Interviewer: The site is a stretch of helices where acidic and polar side chains mingle with hydrophobic ones, so a binder has to cover greasy surface while accommodating the charges beside it. The target is a hemerythrin-like metal-binding protein from Thermoanaerobacter.

The target sequence is: MKWTESLSVGNDYIDEQHKEWIRRINDLLEAYNQKRGKEKVGEAMEFVKEYTVTHFGAEQELMKKYKYPEYEIHKQIHDNFIKEVNELDEKIKKEGPTLTNLMTVNRTLVDWVLNHISKVDKKLGEYIKSQM

The starting antibody Fv is: VH: EVQLQQSGTVLARPGASVKMSCKASGYKFTYSYMHWVKQRPGQGLEWIGTINAYLGTASYNQKFKGKAKLTAVTSASTAYMEVSSLTNEDSAVYYCTRQRKLSLPAGDYWGQGTSVTVSS VL: DVLMTQTPLSLPVSLGDQASISCRSSQSLVNQFGFLLLEWYLQKPGQSPKLLIYKASKRFSGVPDRFSGSGSGTDFTLKISRVEAEDLGVYYCFQSLNGFTFGGGTKLEIK

Folding the sequences together gives this model.
Amino acid sequence: MKWTESLSVGNDYIDEQHKEWIRRINDLLEAYNQKRGKEKVGEAMEFVKEYTVTHFGAEQELMKKYKYPEYEIHKQIHDNFIKEVNELDEKIKKEGPTLTNLMTVNRTLVDWVLNHISKVDKKLGEYIKSQM
Amino acid sequence: EVQLQQSGTVLARPGASVKMSCKASGYKFTYSYMHWVKQRPGQGLEWIGTINAYLGTASYNQKFKGKAKLTAVTSASTAYMEVSSLTNEDSAVYYCTRQRKLSLPAGDYWGQGTSVTVSS
Amino acid sequence: DVLMTQTPLSLPVSLGDQASISCRSSQSLVNQFGFLLLEWYLQKPGQSPKLLIYKASKRFSGVPDRFSGSGSGTDFTLKISRVEAEDLGVYYCFQSLNGFTFGGGTKLEIK
């Protein structure tokens, strides 16, 4: 995954967090590509999960500050993603890094995160800008 | 090197207010949180509240709502706490401590403390 | 609010002893991803508190390996395998899952 300005949501606070989130997901993909094994892939997944909590928490504080009308819908999207990530992590812990769970990583993390940033978070960014 | 430099000792009368500061250096102040902690003489640590340095929004222990007010000035890399309507129960050392991110420890660096004494 | 209960309140030891400090929370401290949001701090006499352990069991940078943390859900333990003079002071547990709460403290002291 590579940061490009097309991923910007128009808010530096959120954009910096998205850059860090992408970096941690790339570390996970790199651990797969280097075949570092179950332990190292698990550690990389822990860093992704850790930052997901940080980012979602900070983003929800921002939504509360600006009384974002779609807060509950956006939070539900976050909660559903957390559930999917937990299911993926359980598979990695049980089976180790496999081609099948790498395909799930690409769908659940890579594709989901890019789509969430470009559609859902961009809408939040536009709303915040309108309130300034 | 990370440093949190707190303002000096305060001697105050009952009913007054005190505003103390916590100046941060050696890290990016804006994208972090600052916690404030109270410790009365011979007593334990008590969390007062937390400010998001970027957003300027604060959350408080319910016990301190209306008693403490947290603010931050990002251009000065400084967090402030004002304690109002002082009584003897407010005589304490007050600490600031930083949290870089919500997923990281809440207190990896601490200020040296500000001693407040309220005399009758 | 999450209540944090530490035992014992005071723990007299001889240098070289093993020490064990308990912390109990009124609610589970496991977050949505399974992290335990419990920390341990040491406050030496006349000093600010210093972080020892985070996520219940991870030693902070520069903390000696004679300190270890463990626990699950609501029950947590800090162990010191061989107490040294520099370990004396008051130990606090701290939760950050739902608001922020310190335990009441445990004083580690000689005899």

How should I read your answers?

Designer: Every structure and binding effect is a computed prediction, not a measurement. Numbering runs sequentially along each chain, without an antibody scheme. Residues marked heavy or light are the binder's, and the rest are the target's.

Interviewer: In the first round, does binding get worse or better with light phenylalanine 33 to methionine?

Designer: Much better, by prediction, so this becomes the running best. In CDR-L1, light Phe33 lies against Lys49, Thr52, Val53, Ile82, Val85 and Asn86. Methionine keeps all but Asn86, along with the backbone hydrogen bond to Lys49. Its flexible chain may suit this largely hydrophobic patch, but heavy Lys101 and heavy Ser103 also lose packing, so the contacts don't explain the gain.

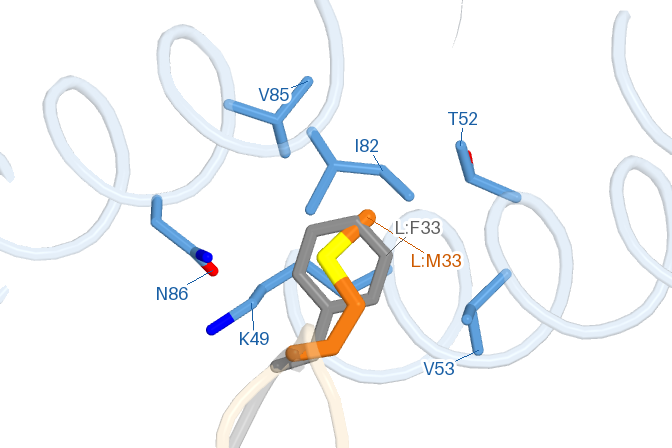
Light phenylalanine 33 to methionine near Lys49, Val53, Ile82 and Val85, with the old side chain gray, the new one orange and target residues blue. Each close-up shows one of several predicted models, with close polar atoms joined by dashes; the text follows the consensus of the predictions, so the two can differ.

Interviewer: Would it bind better or worse after heavy leucine 55 to valine together with light phenylalanine 35 to tyrosine?

Designer: Far worse, the prediction says. Heavy Leu55 in CDR-H2 rests on Glu61, Leu62 and Lys65, and light Phe35 in CDR-L1 on Glu46, Lys49 and Glu50. The variant has no reliable placement on the target, so I can't describe new contacts or blame either replacement alone.

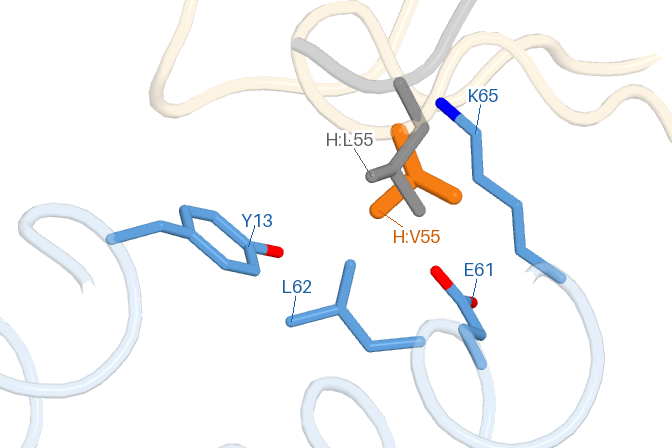
Heavy leucine 55 to valine, with Tyr13, Glu61, Leu62 and Lys65.

Interviewer: How do light glutamine 32 to arginine and light phenylalanine 35 to tyrosine affect the bound state?

Designer: It is predicted to be greatly destabilised. Light Gln32 ordinarily touches Ile82 and hydrogen-bonds to Asn86 through its backbone, but again the binder's position becomes uncertain. Both pairs share light Tyr35, which casts suspicion on the added hydroxyl without isolating it.

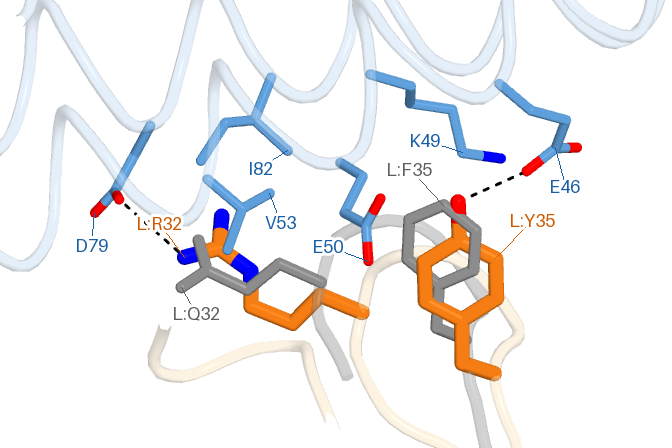
Light glutamine 32 to arginine and light phenylalanine 35 to tyrosine, with Glu46, Lys49, Glu50, Val53, Asp79 and Ile82.

Interviewer: Does light methionine 33 to serine outperform the running best?

Designer: No, it is expected to underperform. Serine holds on to Lys49, backbone hydrogen bond included, but gives up Thr52, Val53, Ile82 and Val85. A small polar side chain presumably leaves that hydrophobic patch uncovered.

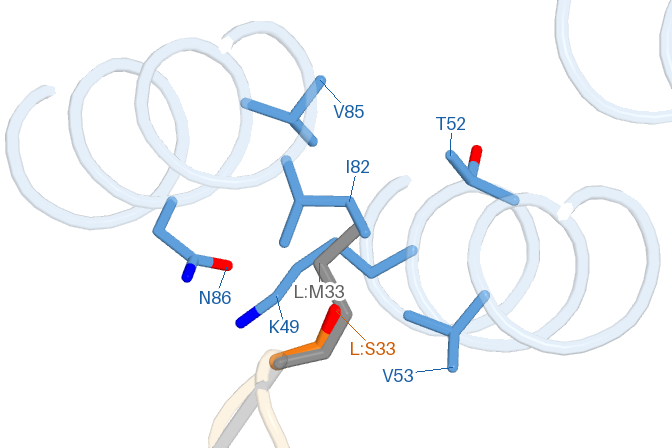
Light methionine 33 to serine, with Lys49, Thr52, Val53, Ile82, Val85 and Asn86.

Interviewer: Should I expect heavy leucine 55 to glutamate to leave binding intact, or change it?

Designer: Expect a change for the worse. Glutamate preserves leucine's contacts and even adds a hydrogen bond to the backbone of Leu62, but it brings a negative charge close to Glu61. That repulsion probably outweighs the extra bond.

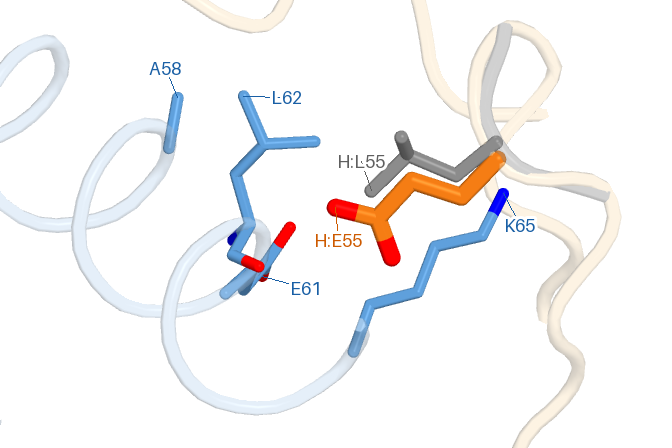
Heavy leucine 55 to glutamate, with Ala58, Glu61, Leu62 and Lys65.

Interviewer: Is binding worse or better with heavy proline 105 to valine plus light methionine 33 to phenylalanine?

Designer: Better, in the prediction, and both are carried forward. Light Phe33 regains Asn86, though the backbone bond to Lys49 goes. In CDR-H3, heavy Pro105 has no lasting contact, and valine only grazes Glu50. Nearby, however, heavy Leu102 now meets Glu20, and heavy Leu104 settles on Val53 and Thr54.

Interviewer: Can you separate those replacements?

Designer: Partly. This design differs from the start only by heavy Val105, yet surpasses one that already beats the start, so valine helps when light Phe33 is present. Removing proline's backbone constraint may let the loop seat its leucines. Whether phenylalanine beats methionine in this setting remains open.

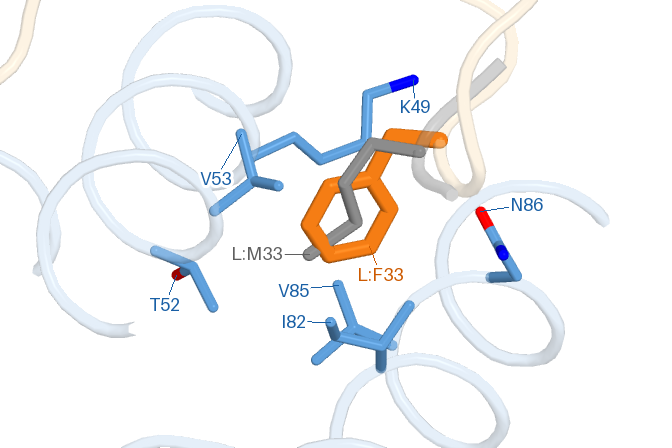
Light methionine 33 to phenylalanine, with Lys49, Thr52, Val53, Ile82, Val85 and Asn86.

Interviewer: Would it bind better or worse after heavy serine 103 to isoleucine and light glutamine 32 to arginine?

Designer: Worse, according to the modelling. Heavy Ser103 only brushes Glu50 and Thr54, whereas isoleucine leans on Glu50. Arginine keeps the backbone bond to Asn86, touches Ile82 and forms a salt bridge with Asp79. But heavy Leu102 loses Glu20 and His55, and heavy Asn52 loses its hydrogen bond to Tyr13. Those losses may outweigh the salt bridge, though I can't say which replacement causes them.

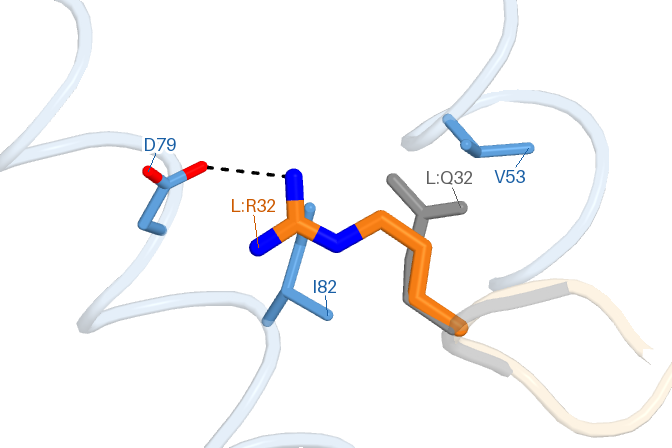
Light glutamine 32 to arginine, with Val53, Asp79 and Ile82.

Interviewer: What is the impact of light glutamine 32 to asparagine on the bound state?

Designer: It is computed to be essentially unaltered, so glutamine stays. The shorter amide touches Ile82 and retains the bond to Asn86. That bond comes from the binder's backbone, which may be why either side chain serves.

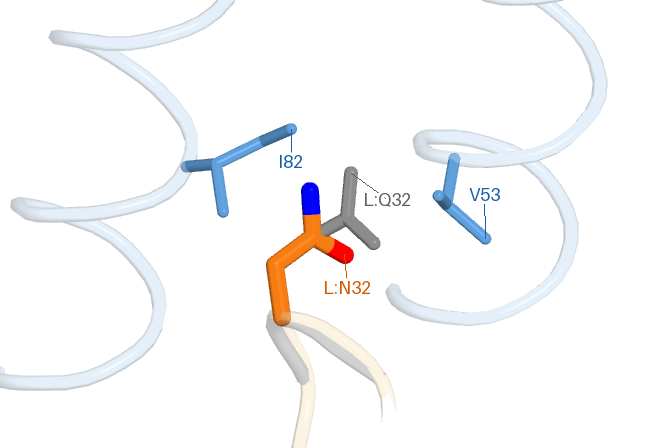
Light glutamine 32 to asparagine, with Val53 and Ile82.

Interviewer: Does light phenylalanine 35 to leucine outperform the running best?

Designer: No, predicted binding is weaker. Leucine still meets Glu46 and Glu50 but no longer Lys49. Light Phe33 recovers its backbone bond to Lys49, while heavy Asn52 loses its bond to Tyr13. The broad ring probably covers the hydrocarbon stems of these charged residues better than leucine can.

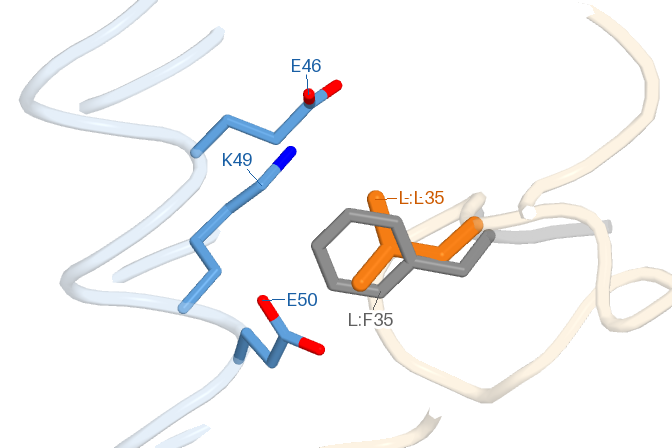
Light phenylalanine 35 to leucine, with Glu46, Lys49 and Glu50.

Interviewer: Should heavy lysine 101 to methionine leave binding intact, or change it?

Designer: It changes predicted binding for the better and joins the running best. In CDR-H3, lysine lies against Tyr13, and methionine extends that contact to Gln17. Heavy Tyr31 also reaches Gln17, heavy Leu55 reaches Tyr13, and heavy Leu102 gains a backbone hydrogen bond to Thr54. A neutral chain of similar length is probably easier to bury than a charge with no salt-bridge partner.

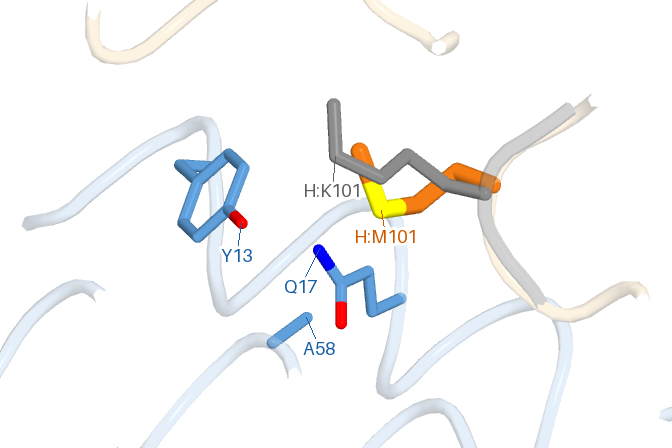
Heavy lysine 101 to methionine, with Tyr13, Gln17 and Ala58.

Interviewer: Does binding get worse or better with heavy asparagine 52 to glycine?

Designer: Worse, most likely, going by the prediction. This CDR-H2 asparagine hydrogen-bonds to Tyr13 and Glu61, and glycine has no side chain to do so. Heavy Tyr33 picks up a bond to Tyr13 but stops packing against Glu61, so the neighbours seem unable to replace the bridging amide.

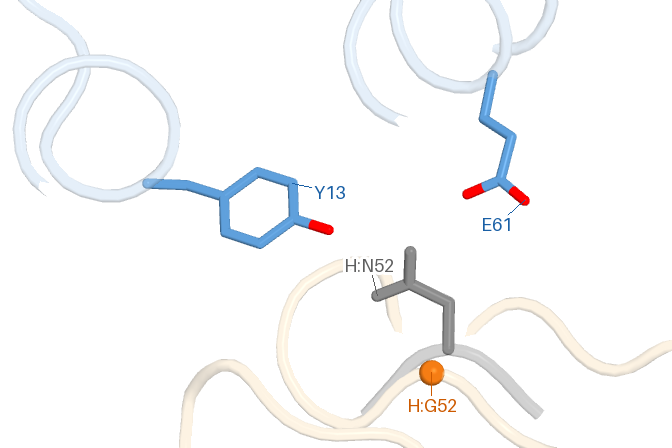
Heavy asparagine 52 to glycine, with Tyr13 and Glu61.

Interviewer: Would it bind better or worse after heavy tyrosine 54 to lysine with light phenylalanine 33 to leucine?

Designer: Neither, it is predicted to be similar, and the running best stands. In CDR-H2, lysine keeps tyrosine's contact with Tyr13 and adds a salt bridge to Asp12, while heavy Lys28 pairs with Glu16. Leucine still covers Lys49, Val53, Ile82 and Val85 and makes the backbone bond to Lys49, but loses Thr52 and Asn86. Both replacements may be tolerated, or a gain may cancel a loss.

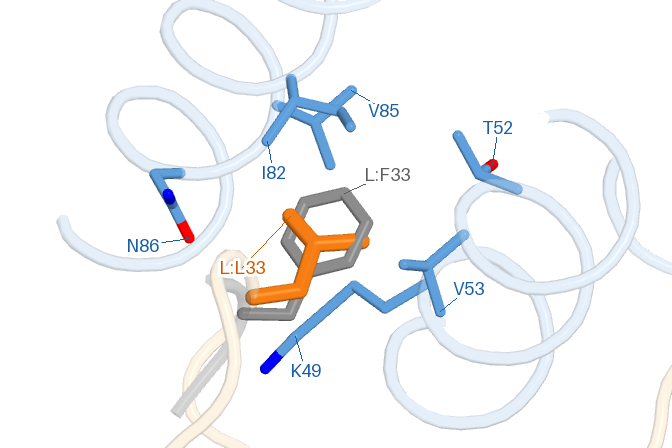
Light phenylalanine 33 to leucine, with Lys49, Thr52, Val53, Ile82, Val85 and Asn86.

Interviewer: How would you characterise the effect of heavy leucine 102 to isoleucine?

Designer: The modelled bound state is severely destabilised. Leucine nestles among Gln17, Glu20, Tyr51, Thr54 and His55, its backbone bonded to Thr54. Isoleucine keeps only Glu20 and Tyr51, and heavy Tyr31 and heavy Met101 both lose Gln17. Since these side chains are isomers, shape is the likely cause: isoleucine branches closer to the backbone.

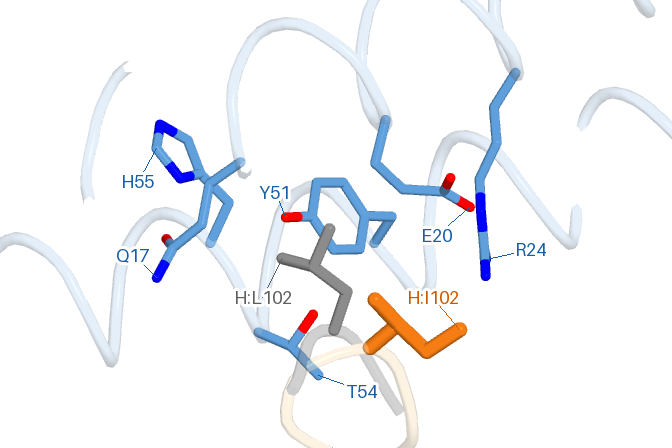
Heavy leucine 102 to isoleucine, with Gln17, Glu20, Arg24, Tyr51, Thr54 and His55.

Interviewer: Does heavy tyrosine 31 to arginine outperform the running best?

Designer: No, they are predicted to perform alike, so tyrosine stays. In CDR-H1, its ring lies on Glu16 and Gln17. Arginine forms a salt bridge with Glu16 instead, and heavy Met101 loses Gln17. The charge pair seems to repay only the lost packing.

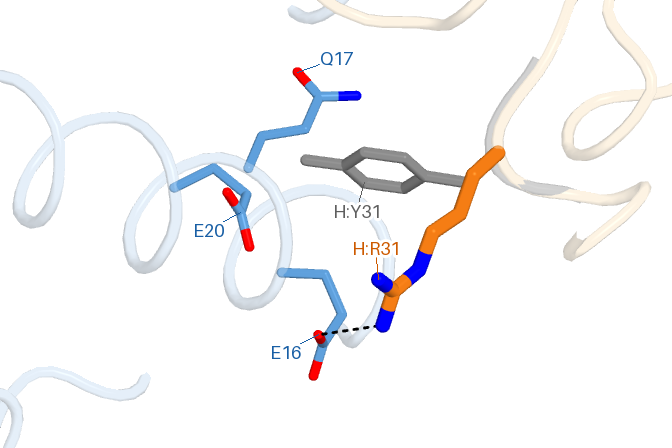
Heavy tyrosine 31 to arginine, with Glu16, Gln17 and Glu20.

Interviewer: Should I expect heavy leucine 102 to tyrosine to leave binding intact, or change it?

Designer: Expect it to become much worse. Of leucine's partners, only Tyr51 remains. The backbone bond to Thr54 goes, and heavy Tyr31 and heavy Met101 again lose Gln17. With both a larger ring and an isomer faring badly, this spot appears to need leucine's particular shape.

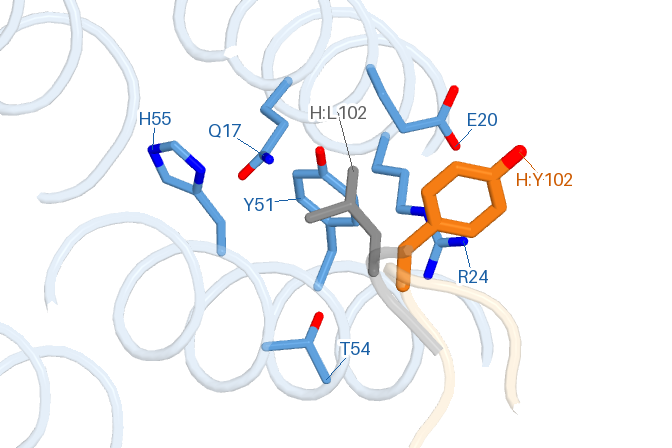
Heavy leucine 102 to tyrosine, with Gln17, Glu20, Arg24, Tyr51, Thr54 and His55.

Interviewer: Which design comes out best overall?

Designer: The one carrying heavy proline 105 to valine and heavy lysine 101 to methionine, with the light chain back as it began. It has a confidently modelled interface and is predicted to bind far better than the start.

Its sequence is: VH: EVQLQQSGTVLARPGASVKMSCKASGYKFTYSYMHWVKQRPGQGLEWIGTINAYLGTASYNQKFKGKAKLTAVTSASTAYMEVSSLTNEDSAVYYCTRQRMLSLVAGDYWGQGTSVTVSS VL: DVLMTQTPLSLPVSLGDQASISCRSSQSLVNQFGFLLLEWYLQKPGQSPKLLIYKASKRFSGVPDRFSGSGSGTDFTLKISRVEAEDLGVYYCFQSLNGFTFGGGTKLEIK

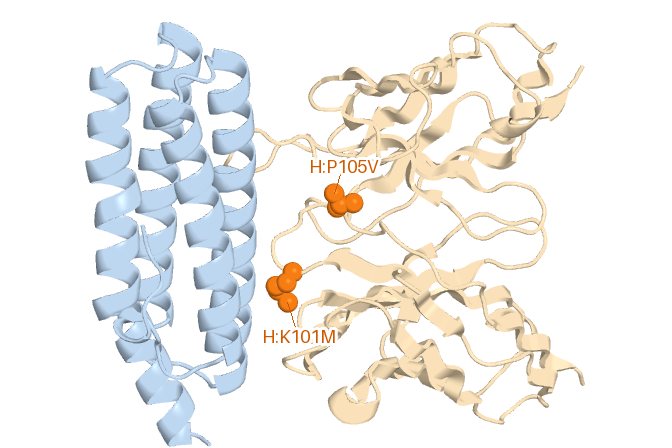
The whole final complex, with the target pale blue, the binder pale orange and side chains that differ from the start as orange spheres.

Interviewer: So what does this target want from a binder?

Designer: The predictions favor a hydrophobic CDR-H3: heavy Met101 against Tyr13 and Gln17, heavy Leu102 fitted by Tyr51, Thr54 and His55, and heavy Leu104 on Val53 and Thr54, apparently helped by heavy Val105. In CDR-H2, they favor heavy Asn52 bridging Tyr13 and Glu61, with uncharged heavy Leu55 nearby. The light chain does best with a sizeable hydrophobic residue at 33, over Val53, Ile82 and Val85, and with phenylalanine at 35.

They argue against reshaping heavy Leu102, stripping the amide from heavy 52, placing an acid beside Glu61 or putting a small polar residue at light 33, and light Tyr35 remains suspect. Heavy 31 and light 32 allow some variation, but no variant that adds a salt bridge improves predicted binding, despite all the acidic side chains on offer.